Scientist: The target is a bacterial sensory transduction regulator from Oribacterium sp. oral taxon 078.

Target sequence: MRKIEESLREFFEHEHWSYDYYEEKGYFRSGVDLENILGNVNLYIIVGETDYQVYSVLNLKVEPDRFAAVSEFITRANYGLRNGNFELDYADGEVRYKVYITSEFGDIPENIVRDSIYTGIYMIERYGRALLRLILIGGDPAAYIQSIENPEGNHLDFG

Starting binder: LKYTKEETAETFEAMKAFAKKDPKGFKAWLHTPEGLDTLDAQLEASQKLMGEEKYQEFVKFILSQ

Predicted structure:
């Protein structure tokens, strides 16, 4: 068992999360119920020799007529982030947050493993309500982003 | 939760009736503060109280507008 794979198993077991591991493809699958309008977030962790990628996947696909607006939304959300980014797949409308972790020797501290997995969940919680509104009914991506990132600077309540 | 299960079903029927009677007015209303609050409350209540099938039914209704 690779060191990264062992560290990820220890995380899931410590947090008492259910998961599946697909040996031939080298990835974990799990999920988190946010218990709010965003519902369940699908989690995929792709395991390499000395790296891994954490995908946190929104449980709603974007229809093609919203692709441009969602692209602007996630471009604005991504600007200036230190760790990870949102992605939109134009083939099927999937929105996900990606975190990439690498280590020279494949040993990753427990706090880094935990942070890498929770980051995308937190980002979906932070941006997800506005993103859901944009997907469902449209609107102005810039205004939605401003309401999240500068709430005191906007006296008109969008929510 | 802001809604009971019964209120969630009643709100969904009211939204469908509004959309049928005045489609342009319904779309405009969804972008008002009242419409956005109703949308959020309906999404949350549908997810938590009505189950996945009813949640997806509401989502499809909104997307079709």

Colleague: All structures and shifts in binding here are computed, not measured.

Scientist: The first mutant is L30F+D40E. Binder L30 touches target I137, while D40 forms salt bridges with target R129 and R133.

Colleague: Predicted binding is about unchanged, so the starting design remains our template. F30 still meets I137, and E40 keeps both bridges and reaches target I37. Preserving the greasy contact and negative charge probably suffices.

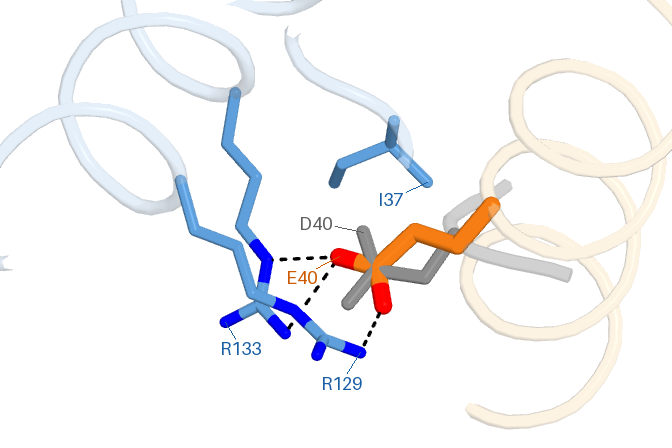
D40E near target I37, R129 and R133, with the old side chain gray, the new one orange and target residues blue. Here and below, any dashes link polar atoms that lie close in one sampled model; the text follows the consensus of the predictions, so the two can differ.

Scientist: What about H31E+L39F? H31 touches target I137 and G138 and hydrogen-bonds to the I137 backbone; L39 also contacts I137.

Colleague: The model sees little difference, and the template stays. E31 loses the hydrogen bond, but F39 spreads across target R133, L136 and I137, and binder D37 pairs with R133. Gains may offset losses.

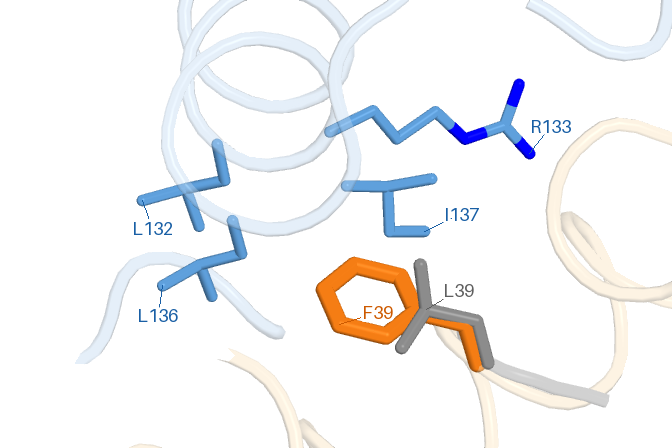
L39F beside target L132, R133, L136 and I137.

Scientist: Next is E44L+Q47I. E44 only grazes target I37, and Q47 lies against target G39.

Colleague: Predicted binding improves, making this the template. L44 rests against target N36 and I47 against I37, although binder K48 loses its backbone hydrogen bond to target E35. Nonpolar side chains probably cover this loop better, but either change could be responsible.

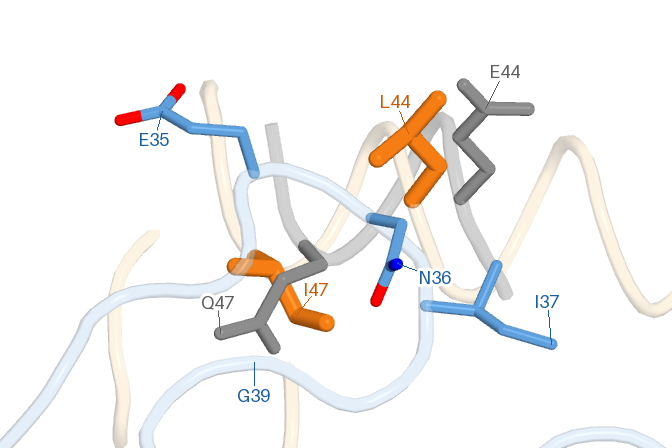
E44L+Q47I with target E35, N36, I37 and G39.

Scientist: And V59K+I62E? V59 brushes target L60 and L136, and I62 sits against L136.

Colleague: That mutant is far less likely to bind, by the model, and is dropped. It has no reliable placement on the target. Burying charges against leucines is plausibly too costly.

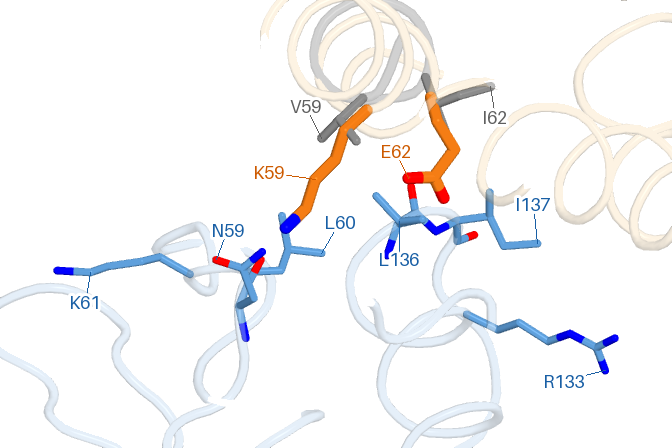
V59K+I62E overlaid on the template's pose, near target L60 and L136.

Scientist: How does L36I+L39P fare? L36 leans on target R133, and L39 on I137.

Colleague: Predicted binding falls sharply, so the template stands. How this mutant would sit is uncertain. Proline lacks a backbone NH and may disrupt the binder's third helix, though I36 could contribute.

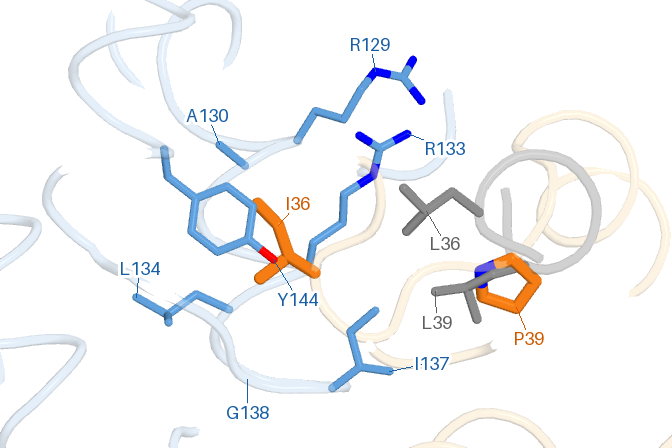
L36I+L39P overlaid on the template's pose, near target R133 and I137.

Scientist: Then L30V+L36R, where the leucines contact target I137 and R133, respectively?

Colleague: It is less likely to bind, by the model, and is set aside. Both contacts persist, but R36 brings positive charge close to R133. Repulsion is a plausible cause, and the smaller V30 may also cover I137 less well.

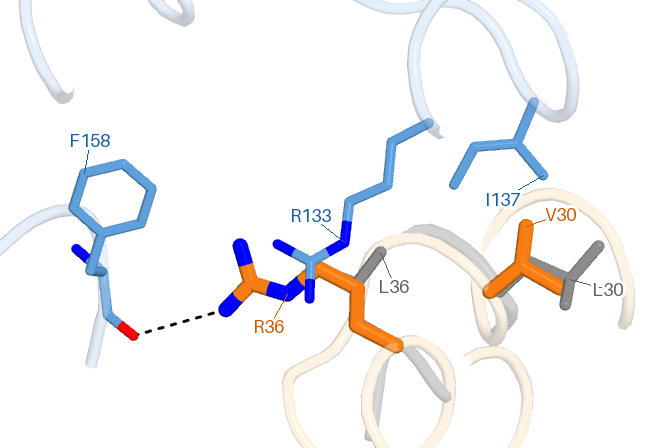
L30V+L36R with target R133, I137 and F158.

Scientist: What of I62L+L63M? Both original residues touch target L136.

Colleague: This one is more likely to bind, by the model, and becomes the template. Both keep L136, M63 also reaches target L60, and binder V59 settles against L136. The reshaped side chains seem to fit this hydrophobic patch better.

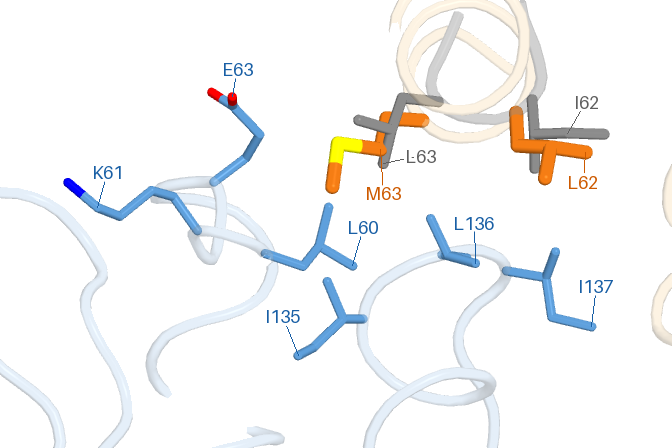
I62L+L63M near target L60, I135 and L136.

Scientist: Now Q42M+V59A. Q42 has no lasting contact with the target, while V59 touches target L60 and L136.

Colleague: Predicted binding is improved, and both changes carry forward. M42 stays off the interface, and A59 keeps only L60, which binder M63 leaves. Binder Y55 and Q56 gain hydrogen bonds to the backbones of target I37 and N59, respectively, and I47 reaches target G39. Alanine may let the fourth helix sit closer, though an indirect effect of M42 remains possible.

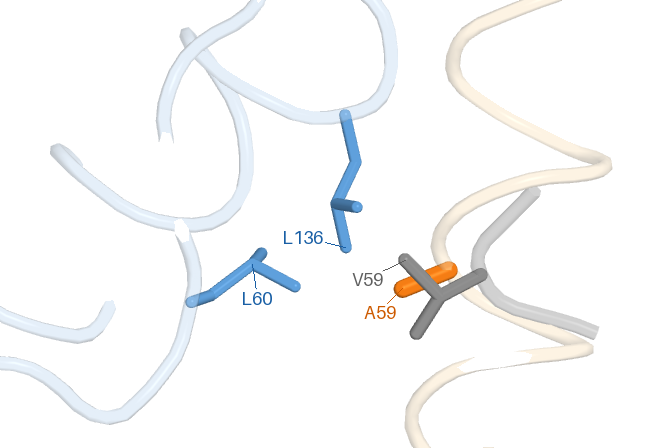
V59A beside target L60 and L136.

Scientist: Consider H31M+L44H. H31 hydrogen-bonds to the backbone of target I137, and L44 contacts target N36.

Colleague: Predicted binding is reduced, so we keep the template. M31 and H44 retain those neighbors, but the hydrogen bond goes and binder I47 loses target I37 and G39. A new salt bridge from binder K48 to target D33 evidently doesn't compensate. Since the H31E mutant tolerated losing that hydrogen bond, poorer loop packing may matter more.

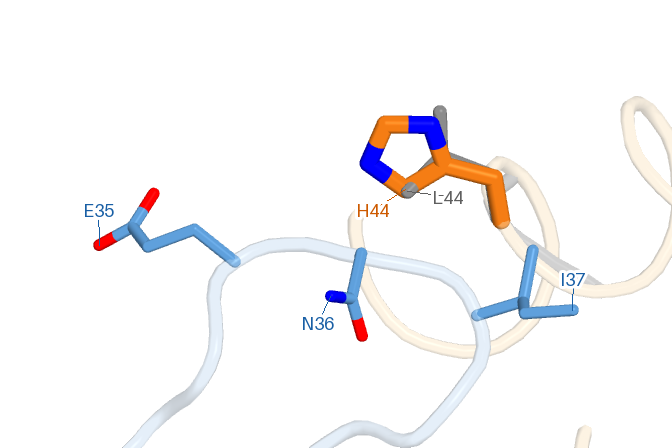
L44H near target E35, N36 and I37.

Scientist: What happens with A9S+A17K? Neither alanine engages the target.

Colleague: Predicted binding holds level, and neither change is kept. Both first-helix positions remain outside the interface, which probably explains it.

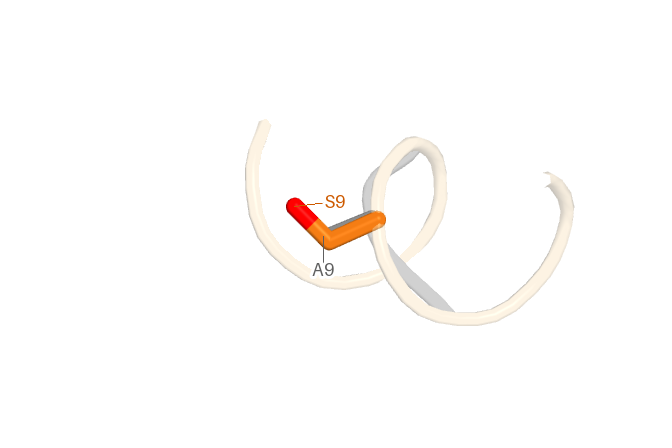
A9S, with no target residue close enough to draw.

Scientist: And T11I+S46F, also at positions without regular target contact?

Colleague: It is about as likely to bind, by the model, so the template stays. Neither hydrophobic replacement finds a partner on the target. Binder Y55 loses its hydrogen bond, apparently at little cost.

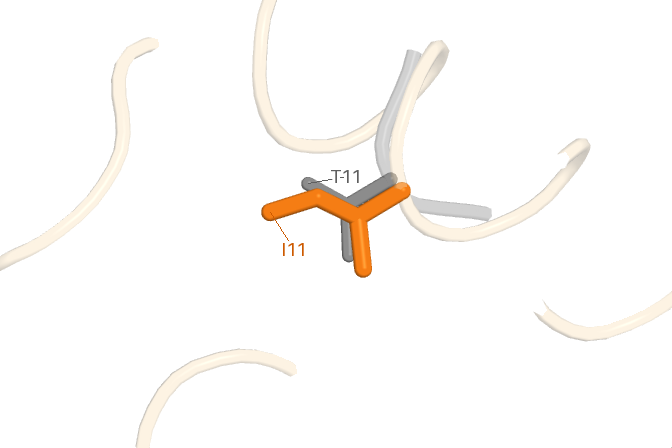
T11I, with no target residue in drawing range.

Scientist: Take L30K+L36M. L30 meets target I137, and L36 meets target R133.

Colleague: The model rates it less likely to bind, and it is discarded. Those contacts survive and binder Y55 reaches target L60, but binder I47 loses target G39. Charged lysine may suit I137 poorly, though M36 could share the blame.

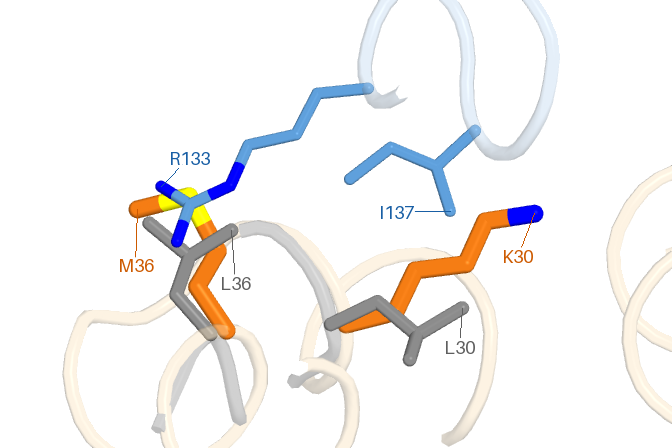
L30K+L36M with target R133 and I137.

Scientist: How about A9S+T38V? Neither residue holds a contact with the target.

Colleague: The template remains, as predicted binding hardly moves. S9 and V38 also miss the target, so presumably have little to offer it.

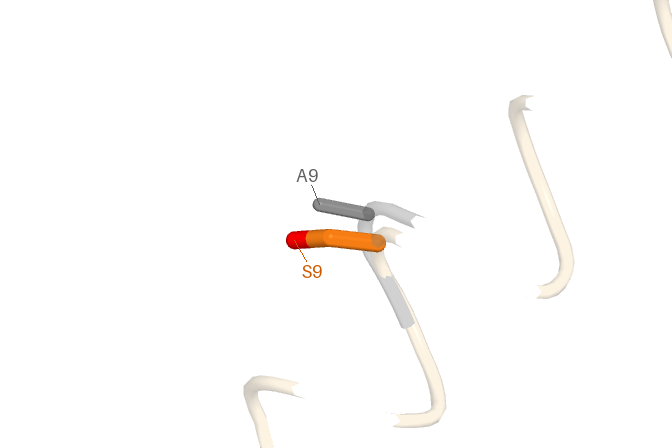
A9S, with no target residue near enough to show.

Scientist: Then T38I+M63R? T38 is off the interface, while binder M63 now touches target E63, I135 and L136.

Colleague: Predicted binding is greatly reduced, and the template stands. I38 makes no contact. R63 forms a salt bridge with target D65, but approaches the positive target R66 and loses I135. Binder L62 gains target I137, yet Y55 and Q56 lose their hydrogen bonds and A59 leaves target L60. With valine tolerated at 38, arginine unsettling the fourth helix is the likelier cause.

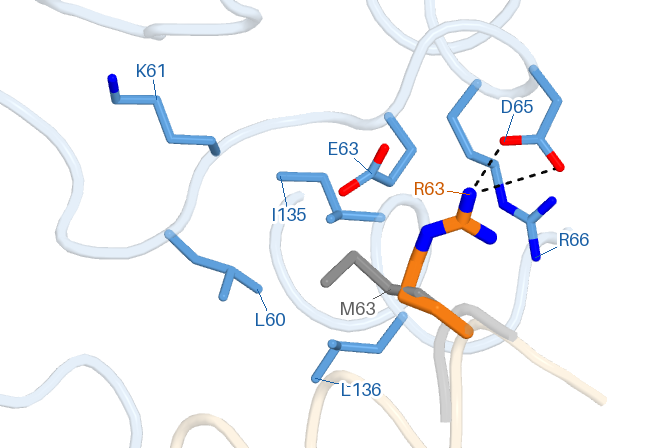
M63R near target E63, D65, R66, I135 and L136.

Scientist: What about K24E+S46F, where neither original residue grips the target?

Colleague: Predicted binding is essentially the same, and neither is adopted. Both replacements stay off the interface, probably making the charge reversal unimportant. Binder Y55 again loses its hydrogen bond.

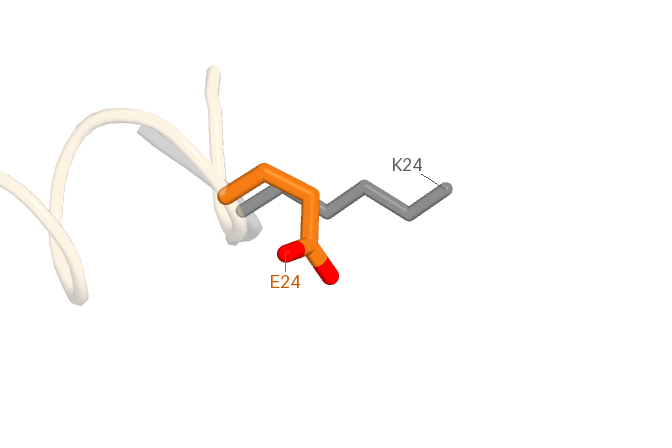
K24E, with no target residue close enough to draw.

Scientist: And A17K+S46F, another pair outside the contact surface?

Colleague: The model finds it about equally likely to bind, leaving the template in place. Neither engages the target. Binder Y55 keeps its bond here, so F46 doesn't necessarily break it.

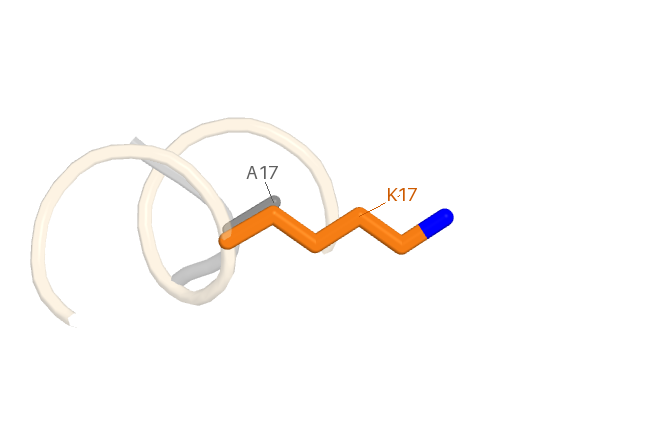
A17K, with no target residue in drawing range.

Scientist: Next, A17K+W29Y. Neither A17 nor W29 maintains contact with the target.

Colleague: Predicted binding is roughly unchanged, so the template stays. Neither replacement adds a contact, and tyrosine may preserve whatever aromatic role W29 has within the binder.

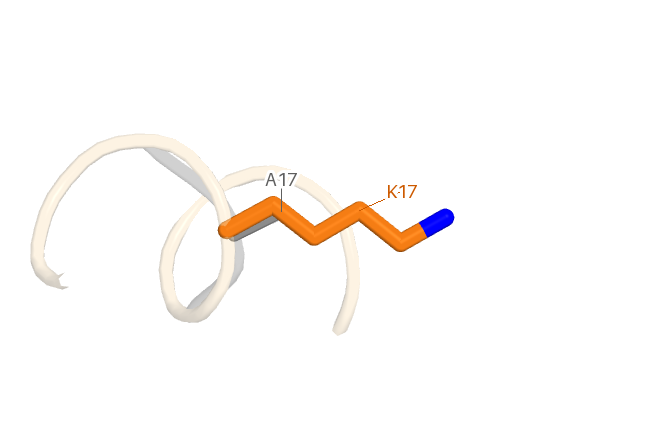
A17K, with no target residue near enough to show.

Scientist: Which design is best overall?

Colleague: The one carrying Q42M+E44L+Q47I+V59A+I62L+L63M. By the model, it is far more likely to bind than the start, with a confidently predicted interface.

Final binder: LKYTKEETAETFEAMKAFAKKDPKGFKAWLHTPEGLDTLDAMLLASIKLMGEEKYQEFAKFLMSQ

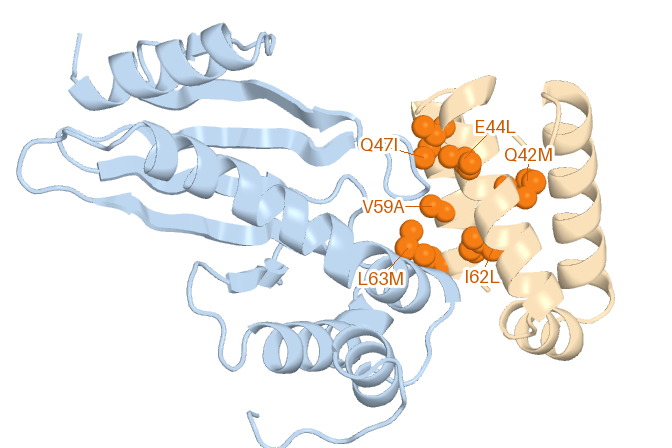
The final complex, with the target pale blue, the binder pale orange and side chains that differ from the start as orange spheres.

Scientist: So what does this target want from a binder?

Colleague: The predictions favor broad hydrophobic coverage with a few polar anchors, though paired changes leave individual contributions uncertain. Binder L30 and L39 cover target I137, with phenylalanine tolerated at either, while H31 bonds to its backbone. Leucine at 36 and an acid at 40 suit the target's R129 and R133 patch. Binder L43, L44 and I47 cover the target loop around N36 and I37, and K48 pairs with target E35.

On the fourth helix, the predictions favor a small A59 against target L60, with nonpolar L62 and M63 against target L136; binder Y55 and Q56 add hydrogen bonds to the target backbone. They argue against proline at binder position 39, positive charge at 36, histidine at 44 and charged side chains at 30, 59, 62 or 63. Changes confined to positions outside the interface make little predicted difference.